# Nanobody mutations against UPF0235 protein JSS10_06380

Target, UPF0235 protein JSS10_06380 from the PVC group: MILTVKVVPRARKNEIAGYENGILKVRLKAVPEKGQANEELIDFLAEELELPKSSLTLVRGRTGRLKHVKIEGLDETQFLKRYV

Starting nanobody, numbered sequentially along the chain: QVQLQESGGGLVQAGGSLRLSCAASERILRRYNMGWFRQGPGKEREFAAAISRRDGSTYYADSVKGRFTISRDNDKNTVYLQMNSLKPDDTAVYYCAAVRLLLTSRVGSPELYRYWGQGTQVTVSS

Predicted structure:
């Protein structure tokens, strides 16, 4: 599946703030420069969702706060049932 | 299919203390965030406290902040609610609950919690 993520950078801690209208809101400590936020997002989501880091790929939004993360081996129905 | 089991409820005088326990499986505590809810007589179920699985961050309802402390002990597969300075308004059935993702903007929303215990009665006398 493709998970749509809205990133709020420069947060006090990494956390999932909400899930509304199919968008996962994530606060990250990382500053928004040179892919640091992107690497931290993937690491955080892998840990939080208990998924292999290799199953998560940033496919869109490398420079923006709205990001699209591909999740291998999971569909939207499974995601909603498992996490939401 | 009991996934969560509360214990430690009872009768206590106002100003007293009580510690609630919630026994959960190792699988639940490894994968789930934990919370406590309560339901007083004639009231809807309300949030009391939650603790994050990943980093141990804690969240409290304003009505219990500074008096209640949530904690977890993964070696004992147990979540605790330490309740101090108890008041008659704290009288309720207390429920342990589990949620997969702790959405910090909605931590107090009972509809997000997948697993629930049977509840333990706490009665605070004046």
């Amino acid at each position: 599946m493709i998970l749509t993520v809205k990133v709020v950078p420069r947060a006090r801690k990494n956390e999932i703030a909400g899930y509304e209208n199919g968008i996962l809101k994530v606060r990250l400590k990382a500053v928004p420069e040179k892919g640091q936020a992107n690497e931290e997002l993937i690491d955080f989501l892998a840990e939080e969702l208990e998924l292999p880091k290799s199953s998560l790929t940033l496919v869109r939004g490398r420079t923006g706060r709205l990001k699209h993360v591909k999740i291998e081996g999971l569909d939207e129905t499974q995601f909603l049932k498992r996490y939401v | 299919q009991v996934q969560l089991q509360e214990s430690g409820g009872g009768l206590v005088q106002a100003g007293g203390s009580l510690r609630l326990s919630c026994a959960a499986s190792e699988r639940i505590l490894r994968r789930y965030n934990m919370g406590w809810f309560r339901q007083g007589p004639g009231k809807e179920r309300e949030f009391a406290a939650a603790i994050s699985r990943r980093d141990g961050s804690t969240y409290y309802a304003d009505s219990v902040k500074g008096r209640f402390t949530i904690s977890r002990d993964n070696d004992k597969n147990t979540v605790y609610l330490q309740m101090n300075s108890l008041k008659p308004d704290d009288t309720a059935v207390y429920y342990c609950a589990a949620v997969r993702l702790l959405l910090t903007s909605r931590v107090g929303s009972p509809e997000l919690y997948r697993y629930w215990g049977q509840g333990t009665q706490v009665t605070v006398s004046s």

All structures and binding outcomes here were predicted by computation, and none came from an experiment.

## The target's strand and loops

Step 1 made p.Thr104Val in CDR3 of the starting nanobody, and predicted binding was about unchanged. Like threonine, valine lay against target Glu15 and formed a backbone hydrogen bond with Ile16, though the one with Ala17 disappeared. Elsewhere, binder Tyr59 gained a hydrogen bond to target Glu15, and binder Arg100 lost its bond to the target's Leu49 backbone. The threonine hydroxyl appeared dispensable. The starting design remained the parent, the best design so far and the basis for the next step.

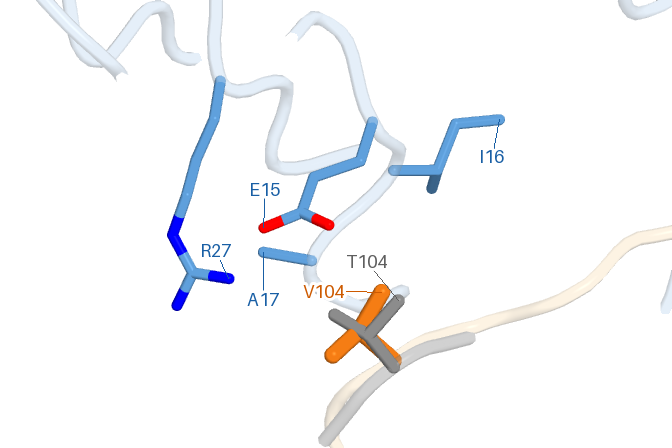
p.Thr104Val beside target Glu15, Ile16 and Ala17, with the old side chain gray, the new one orange and target residues blue. Throughout, dashed lines are the polar contacts of just the one model drawn; a bond that most other predictions lack is treated as absent in the text.

Step 2, p.Ser57Val in CDR2, was predicted to weaken binding greatly and was discarded. Serine had hydrogen-bonded to Lys13 in a target loop. The variant could not be placed reliably on the target, so its contacts were unknown, but a branched, nonpolar group may have been a poor neighbor for that charged lysine.

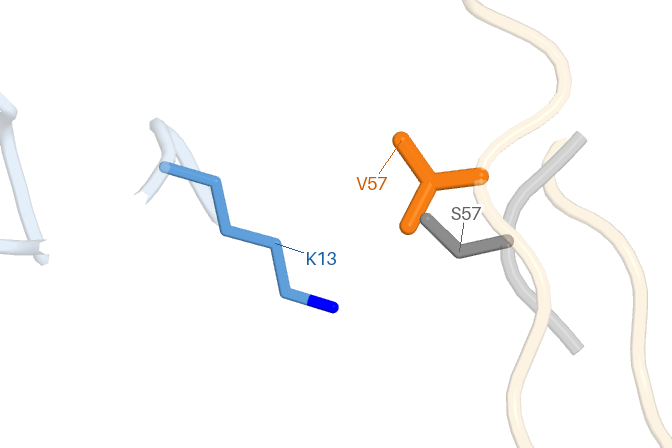
p.Ser57Val with target Lys13.

Step 3 combined p.Arg31Lys/p.Arg100Glu/p.Leu101Asn, which was computed to be highly unfavorable. In the parent, CDR1 Arg31 and CDR3 Arg100 formed salt bridges with target Glu50, while Leu101 nestled against target Ile16, Leu49 and Tyr83. No dependable complex emerged. An acid near Glu50 and a polar amide in a hydrophobic patch were both plausible liabilities, but their effects could not be separated.

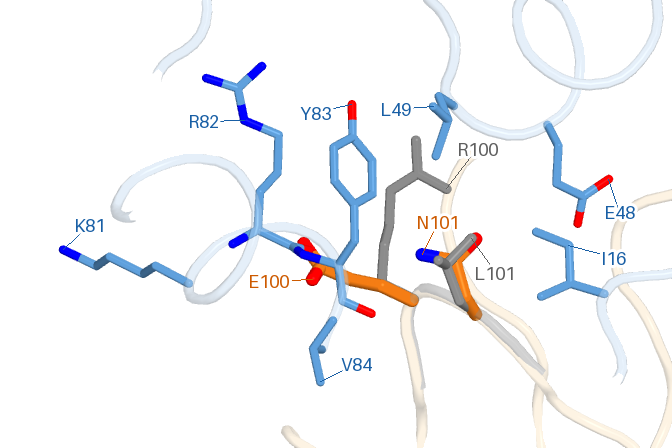
p.Leu101Asn and p.Arg100Glu overlaid on the parent's pose, near target Ile16, Leu49, Arg82 and Tyr83.

With p.Arg31Tyr/p.Arg100Lys/p.Ser105Gly in step 4, predicted binding was much weaker. Tyrosine could not replace binder Arg31's salt bridge, and lysine lacked the flat guanidinium of Arg100, which had rested against target Arg82 and Tyr83. Glycine may have loosened the CDR3 backbone where Ser105 bonded to target Ala17. The binding geometry was uncertain, and no single mutation could be blamed.

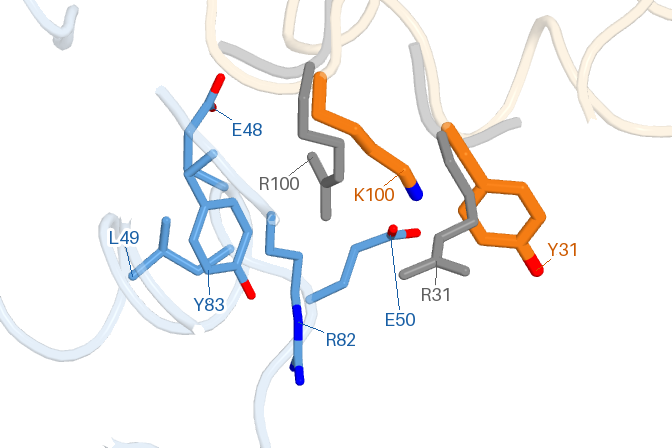
p.Arg100Lys and p.Arg31Tyr overlaid on the parent's pose, near target Glu50, Arg82 and Tyr83.

Step 5, p.Ser57Ala/p.Tyr59Asn/p.Leu102Ile, was expected to hurt severely. Binder Ser57 and Tyr59 had each hydrogen-bonded to target Lys13, whereas Leu102 only grazed target Ile16. Removing the serine hydroxyl and shortening the tyrosine could have left the lysine without partners, although the variant gave no trustworthy structure to confirm this.

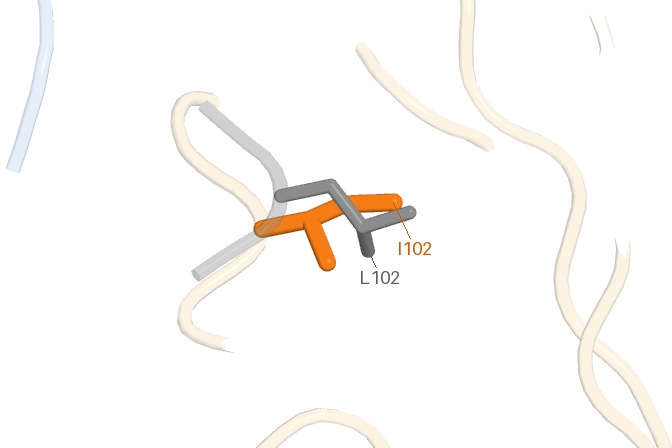
p.Leu102Ile, with no target residue near enough to be drawn.

In step 6, p.Arg31Asn alone was predicted to weaken binding. Arginine had lain along target Glu50 and paired with its charge. The variant's placement was unresolved, but the shorter, neutral asparagine could not have supplied that salt bridge. None of these variants displaced the parent.

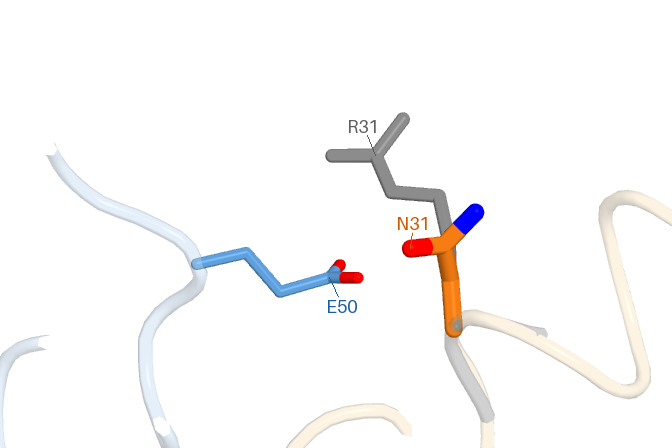
p.Arg31Asn overlaid on the parent's pose, with target Glu50.

## The CDR3 backbone pairing and the binder's arginines

Step 7 introduced p.Thr104Asn, which was predicted to be very damaging and left no credible binding arrangement. The parent's threonine had paired through its backbone with the target strand at Ile16 and Ala17. Threonine and the tolerated valine both branch at the beta carbon, which favors an extended backbone. Asparagine lacks that branch and may have supported the pairing less well.

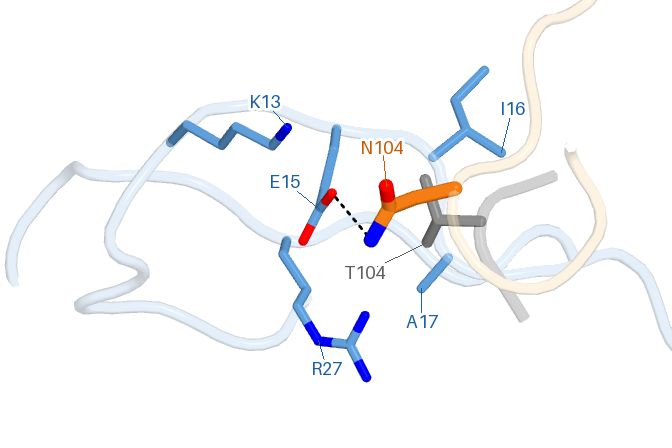
p.Thr104Asn among target Lys13, Glu15, Ile16 and Ala17.

Next door, p.Ser105Gln in step 8 was predicted to be tolerated, with no real gain. Glutamine kept the main-chain hydrogen bond with target Ala17 and rested against that residue, replacing serine's side-chain bond to it. Binder Thr104 picked up a hydrogen bond to target Glu15, while binder Arg100 let go of the target's Leu49 backbone. These small changes seemed to balance.

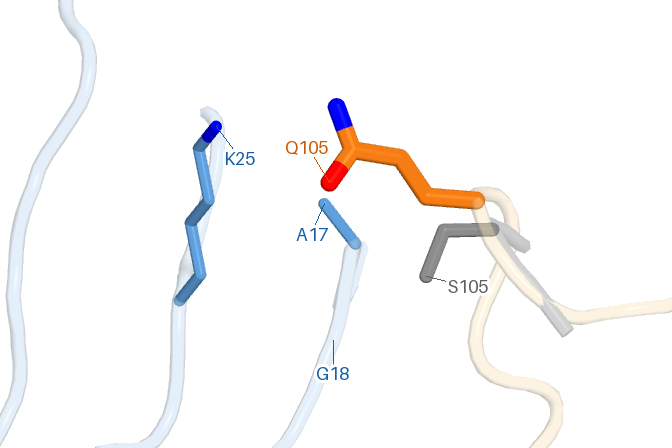
p.Ser105Gln near target Ala17, Gly18 and Lys25.

Predicted binding also held level with p.Ser105Asn in step 9. Asparagine reproduced serine's main-chain and side-chain hydrogen bonds to target Ala17 and added some packing there. Since glutamine had managed without the side-chain bond, the shared backbone pairing was probably what mattered. Neither amide was carried forward.

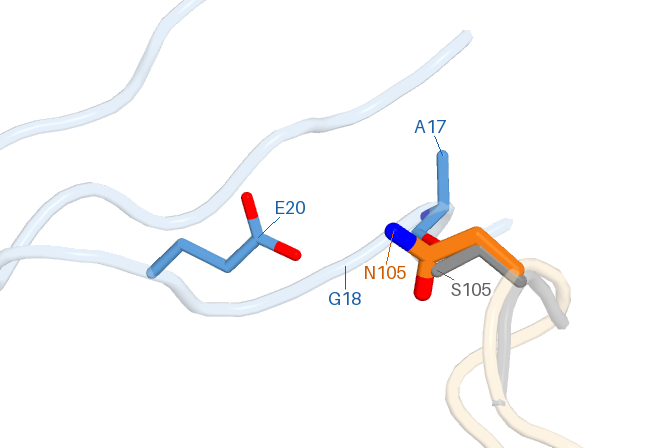
p.Ser105Asn near target Ala17, Gly18 and Glu20.

Step 10 returned to CDR1 with p.Arg31Thr, which was computed to be unfavorable. No firm pose was obtained. Like asparagine, threonine was short and uncharged, reinforcing the inference that target Glu50 needed a long, positive partner here.

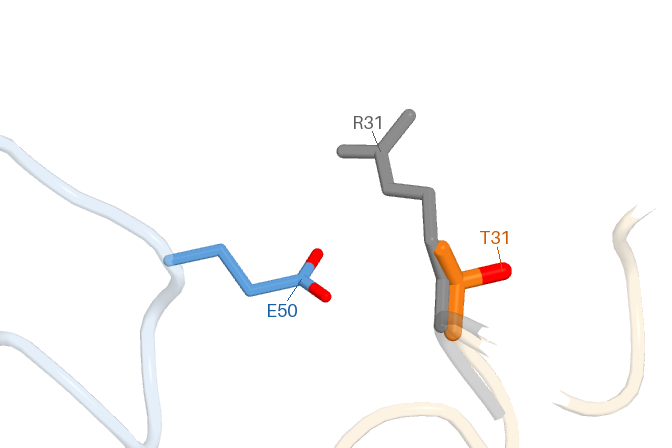
p.Arg31Thr with target Glu50.

For step 11, p.Arg54Asn/p.Arg100Tyr/p.Thr104Met, the prediction was far weaker binding. Arg54 in CDR2 had formed a salt bridge with target Glu48, touched Phe44 and Glu47 in the same helix, and bonded to the Asn14 backbone. The variant removed its charge, the charge of binder Arg100 and the beta branch at position 104. Any of these could have contributed, and the new contacts could not be established.

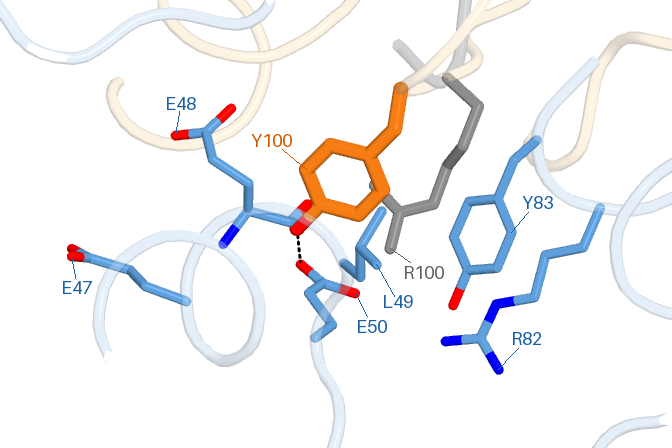
p.Arg100Tyr near target Leu49, Glu50, Arg82 and Tyr83.

Step 12, p.Thr104Asp, was expected to hurt badly. Aspartate shared asparagine's lack of a beta branch and put a negative charge where threonine had touched target Glu15. Poor strand pairing and repulsion were both possible explanations, as the complex was not modelled with confidence.

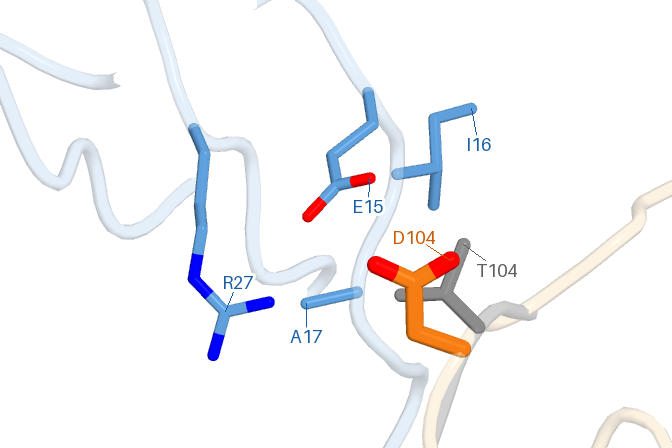
p.Thr104Asp overlaid on the parent's pose, near target Glu15, Ile16 and Ala17.

In step 13, p.Arg53Lys/p.Thr104Glu/p.Ser105His was predicted to be severely damaging, and its pose was undetermined. Binder Arg53 had only brushed target Glu47, Glu48 and Glu50, while Thr104 and Ser105 had held the target strand. Glutamate at 104 resembled the unfavorable aspartate, but the accompanying mutations prevented a firm attribution. The starting design was still the parent.

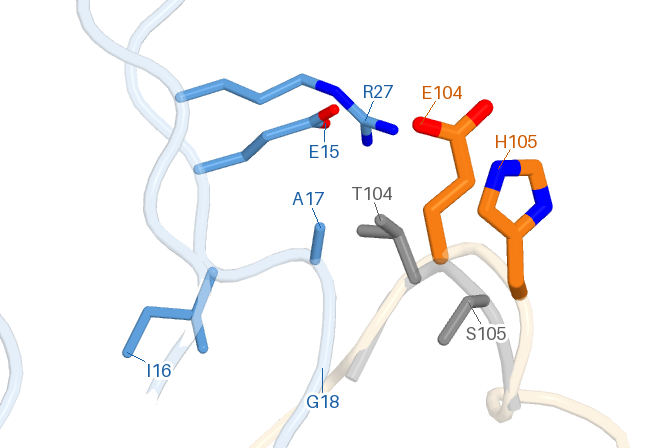
p.Thr104Glu and p.Ser105His overlaid on the parent's pose, along target Glu15 to Gly18.

## The CDR3 leucines and the CDR2 flank

Step 14 brought p.Ser57Lys/p.Leu101Trp/p.Leu103Tyr, and predicted binding fell sharply. Binder Leu101 had fitted against target Ile16, Leu49 and Tyr83, and Leu103 had covered target Gly18. Large rings may have crowded these sites, and lysine at 57 may have repelled target Lys13. Without a reliable structure, these causes could not be told apart.

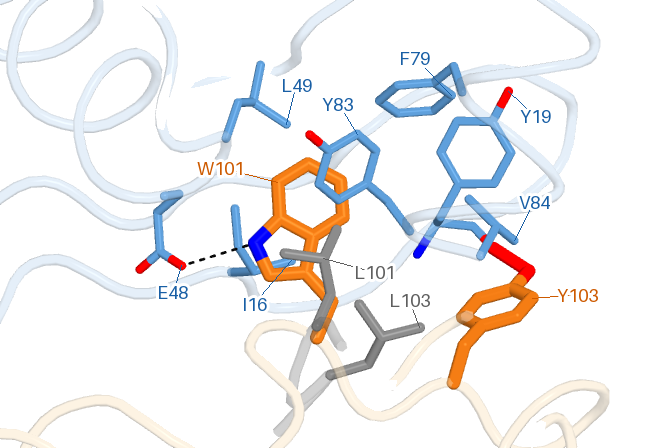
p.Leu101Trp and p.Leu103Tyr near target Ile16, Tyr19, Leu49 and Tyr83.

Step 15, p.Arg53His/p.Tyr59Glu/p.Leu101Phe, was computed to be unfavorable and was also set aside. It reduced the positive charge facing the target's glutamates, replaced the tyrosine that had bonded to target Lys13, and enlarged the residue in the hydrophobic patch. The variant's position on the target was unclear, and phenylalanine's own effect was not isolated.

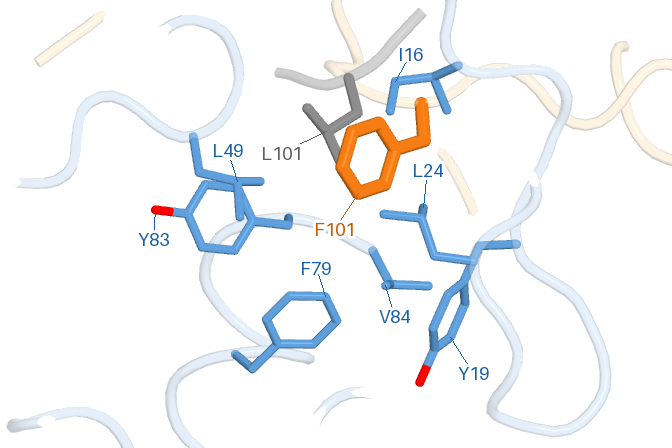
p.Leu101Phe near target Ile16, Leu49, Phe79 and Tyr83.

Step 16 made p.Leu103Ile, which was predicted to strengthen binding greatly. Isoleucine kept leucine's contact with target Gly18 and also reached Ile16. Moving the branch closer to the backbone probably improved the fit and may have steadied the extended shape of CDR3. Binder Arg100 lost its hydrogen bond to the target's Leu49 backbone, suggesting that this bond was expendable. The variant became the new parent.

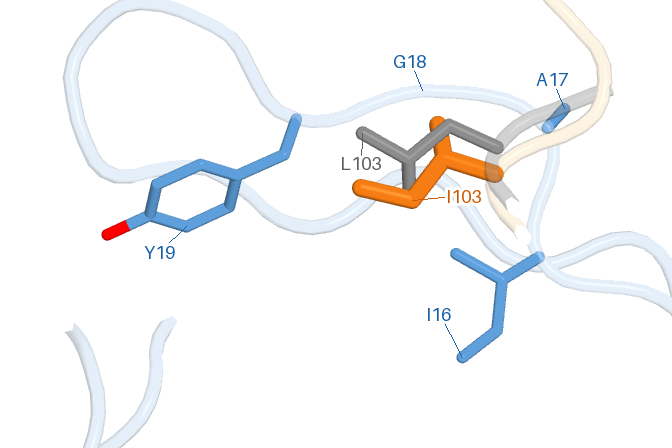
p.Leu103Ile along target Ile16, Ala17, Gly18 and Tyr19.

On that parent, p.Leu102Phe in step 17 was predicted to weaken binding and was not kept. Phenylalanine, like leucine, made only glancing contact with target Ile16. Binder Arg114 gained packing and a hydrogen bond with target Arg82, while binder Arg53 lost a bond it had by then formed to the target's Glu48 backbone. The contacts did not clearly explain the decline.

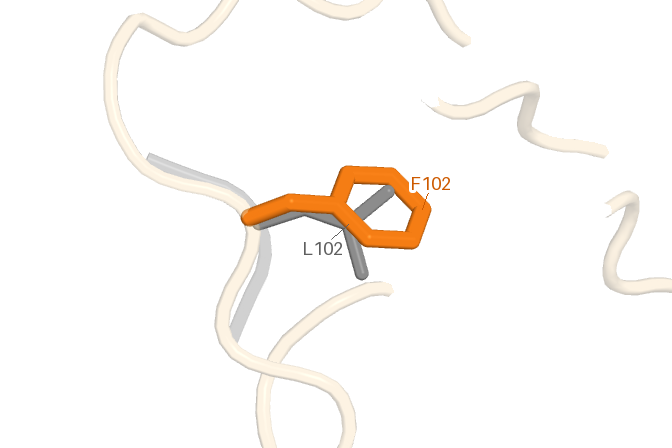
p.Leu102Phe, with no target residue within drawing range.

Step 18 added p.Ser52Asn/p.Thr104Val/p.Leu112Ala to the Ile103 parent, and predicted binding was stronger. In CDR2, Asn52 hydrogen-bonded to target Glu48, where serine had made no lasting contact. Val104 kept the backbone bond to target Ile16 and extended its packing from Glu15 to Ala17. Ala112 in CDR3 gave up leucine's faint touch on target Val84. Binder Ser57 and Tyr59 stopped hydrogen-bonding to target Lys13, and Tyr59 bonded to Glu15 instead. Valine had been neutral in the starting background, and no mutation could be credited individually here. All three were carried forward.

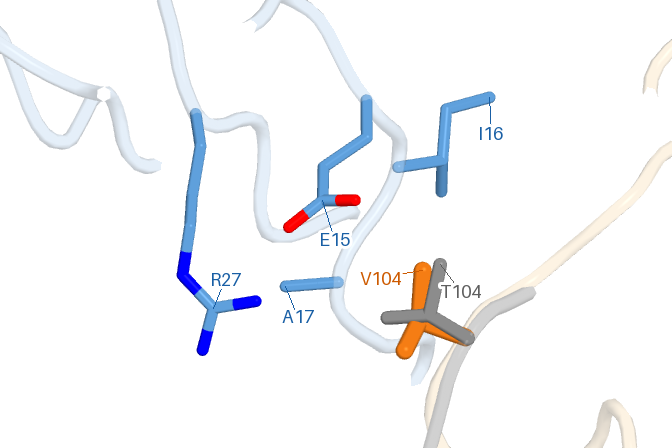
p.Thr104Val near target Glu15, Ile16 and Ala17.

## The interface as a whole

The best design carried p.Ser52Asn/p.Leu103Ile/p.Thr104Val/p.Leu112Ala. Its interface was modelled with confidence, and it was predicted to bind far more strongly than the starting nanobody.

Its sequence: QVQLQESGGGLVQAGGSLRLSCAASERILRRYNMGWFRQGPGKEREFAAAINRRDGSTYYADSVKGRFTISRDNDKNTVYLQMNSLKPDDTAVYYCAAVRLLIVSRVGSPEAYRYWGQGTQVTVSS

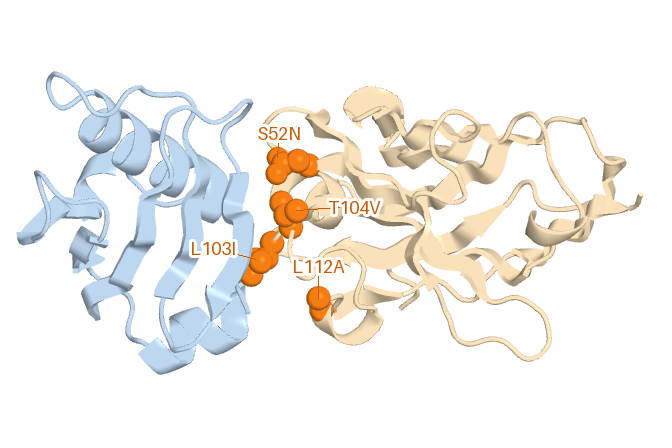
The whole final complex, with the target pale blue, the binder pale orange and side chains that differ from the start as orange spheres.

The predictions favored a CDR3 running along the target strand from Glu15 to Tyr19, with backbone hydrogen bonds from binder positions 104 and 105. Beta-branched side chains suited this stretch: isoleucine at 103, and threonine or valine at 104, where asparagine and aspartate were best avoided. Position 105 accepted serine, asparagine or glutamine. Binder Leu101 occupied the patch formed by target Ile16, Leu49 and Tyr83, and its polar or aromatic replacements appeared only in unfavorable combinations. At 102, leucine was preferred to phenylalanine.

The target's acidic residues were best matched by long, positive side chains. Binder Arg31, Arg53 and Arg100 formed salt bridges with target Glu50, and Arg54 paired with target Glu48, supported by a hydrogen bond from Asn52. Among the arginines, only Arg31 was changed alone, and the predictions argued against short, neutral replacements. Beside target Lys13, they favored keeping binder Ser57 and Tyr59, which ended up packing against it, and avoiding valine at 57.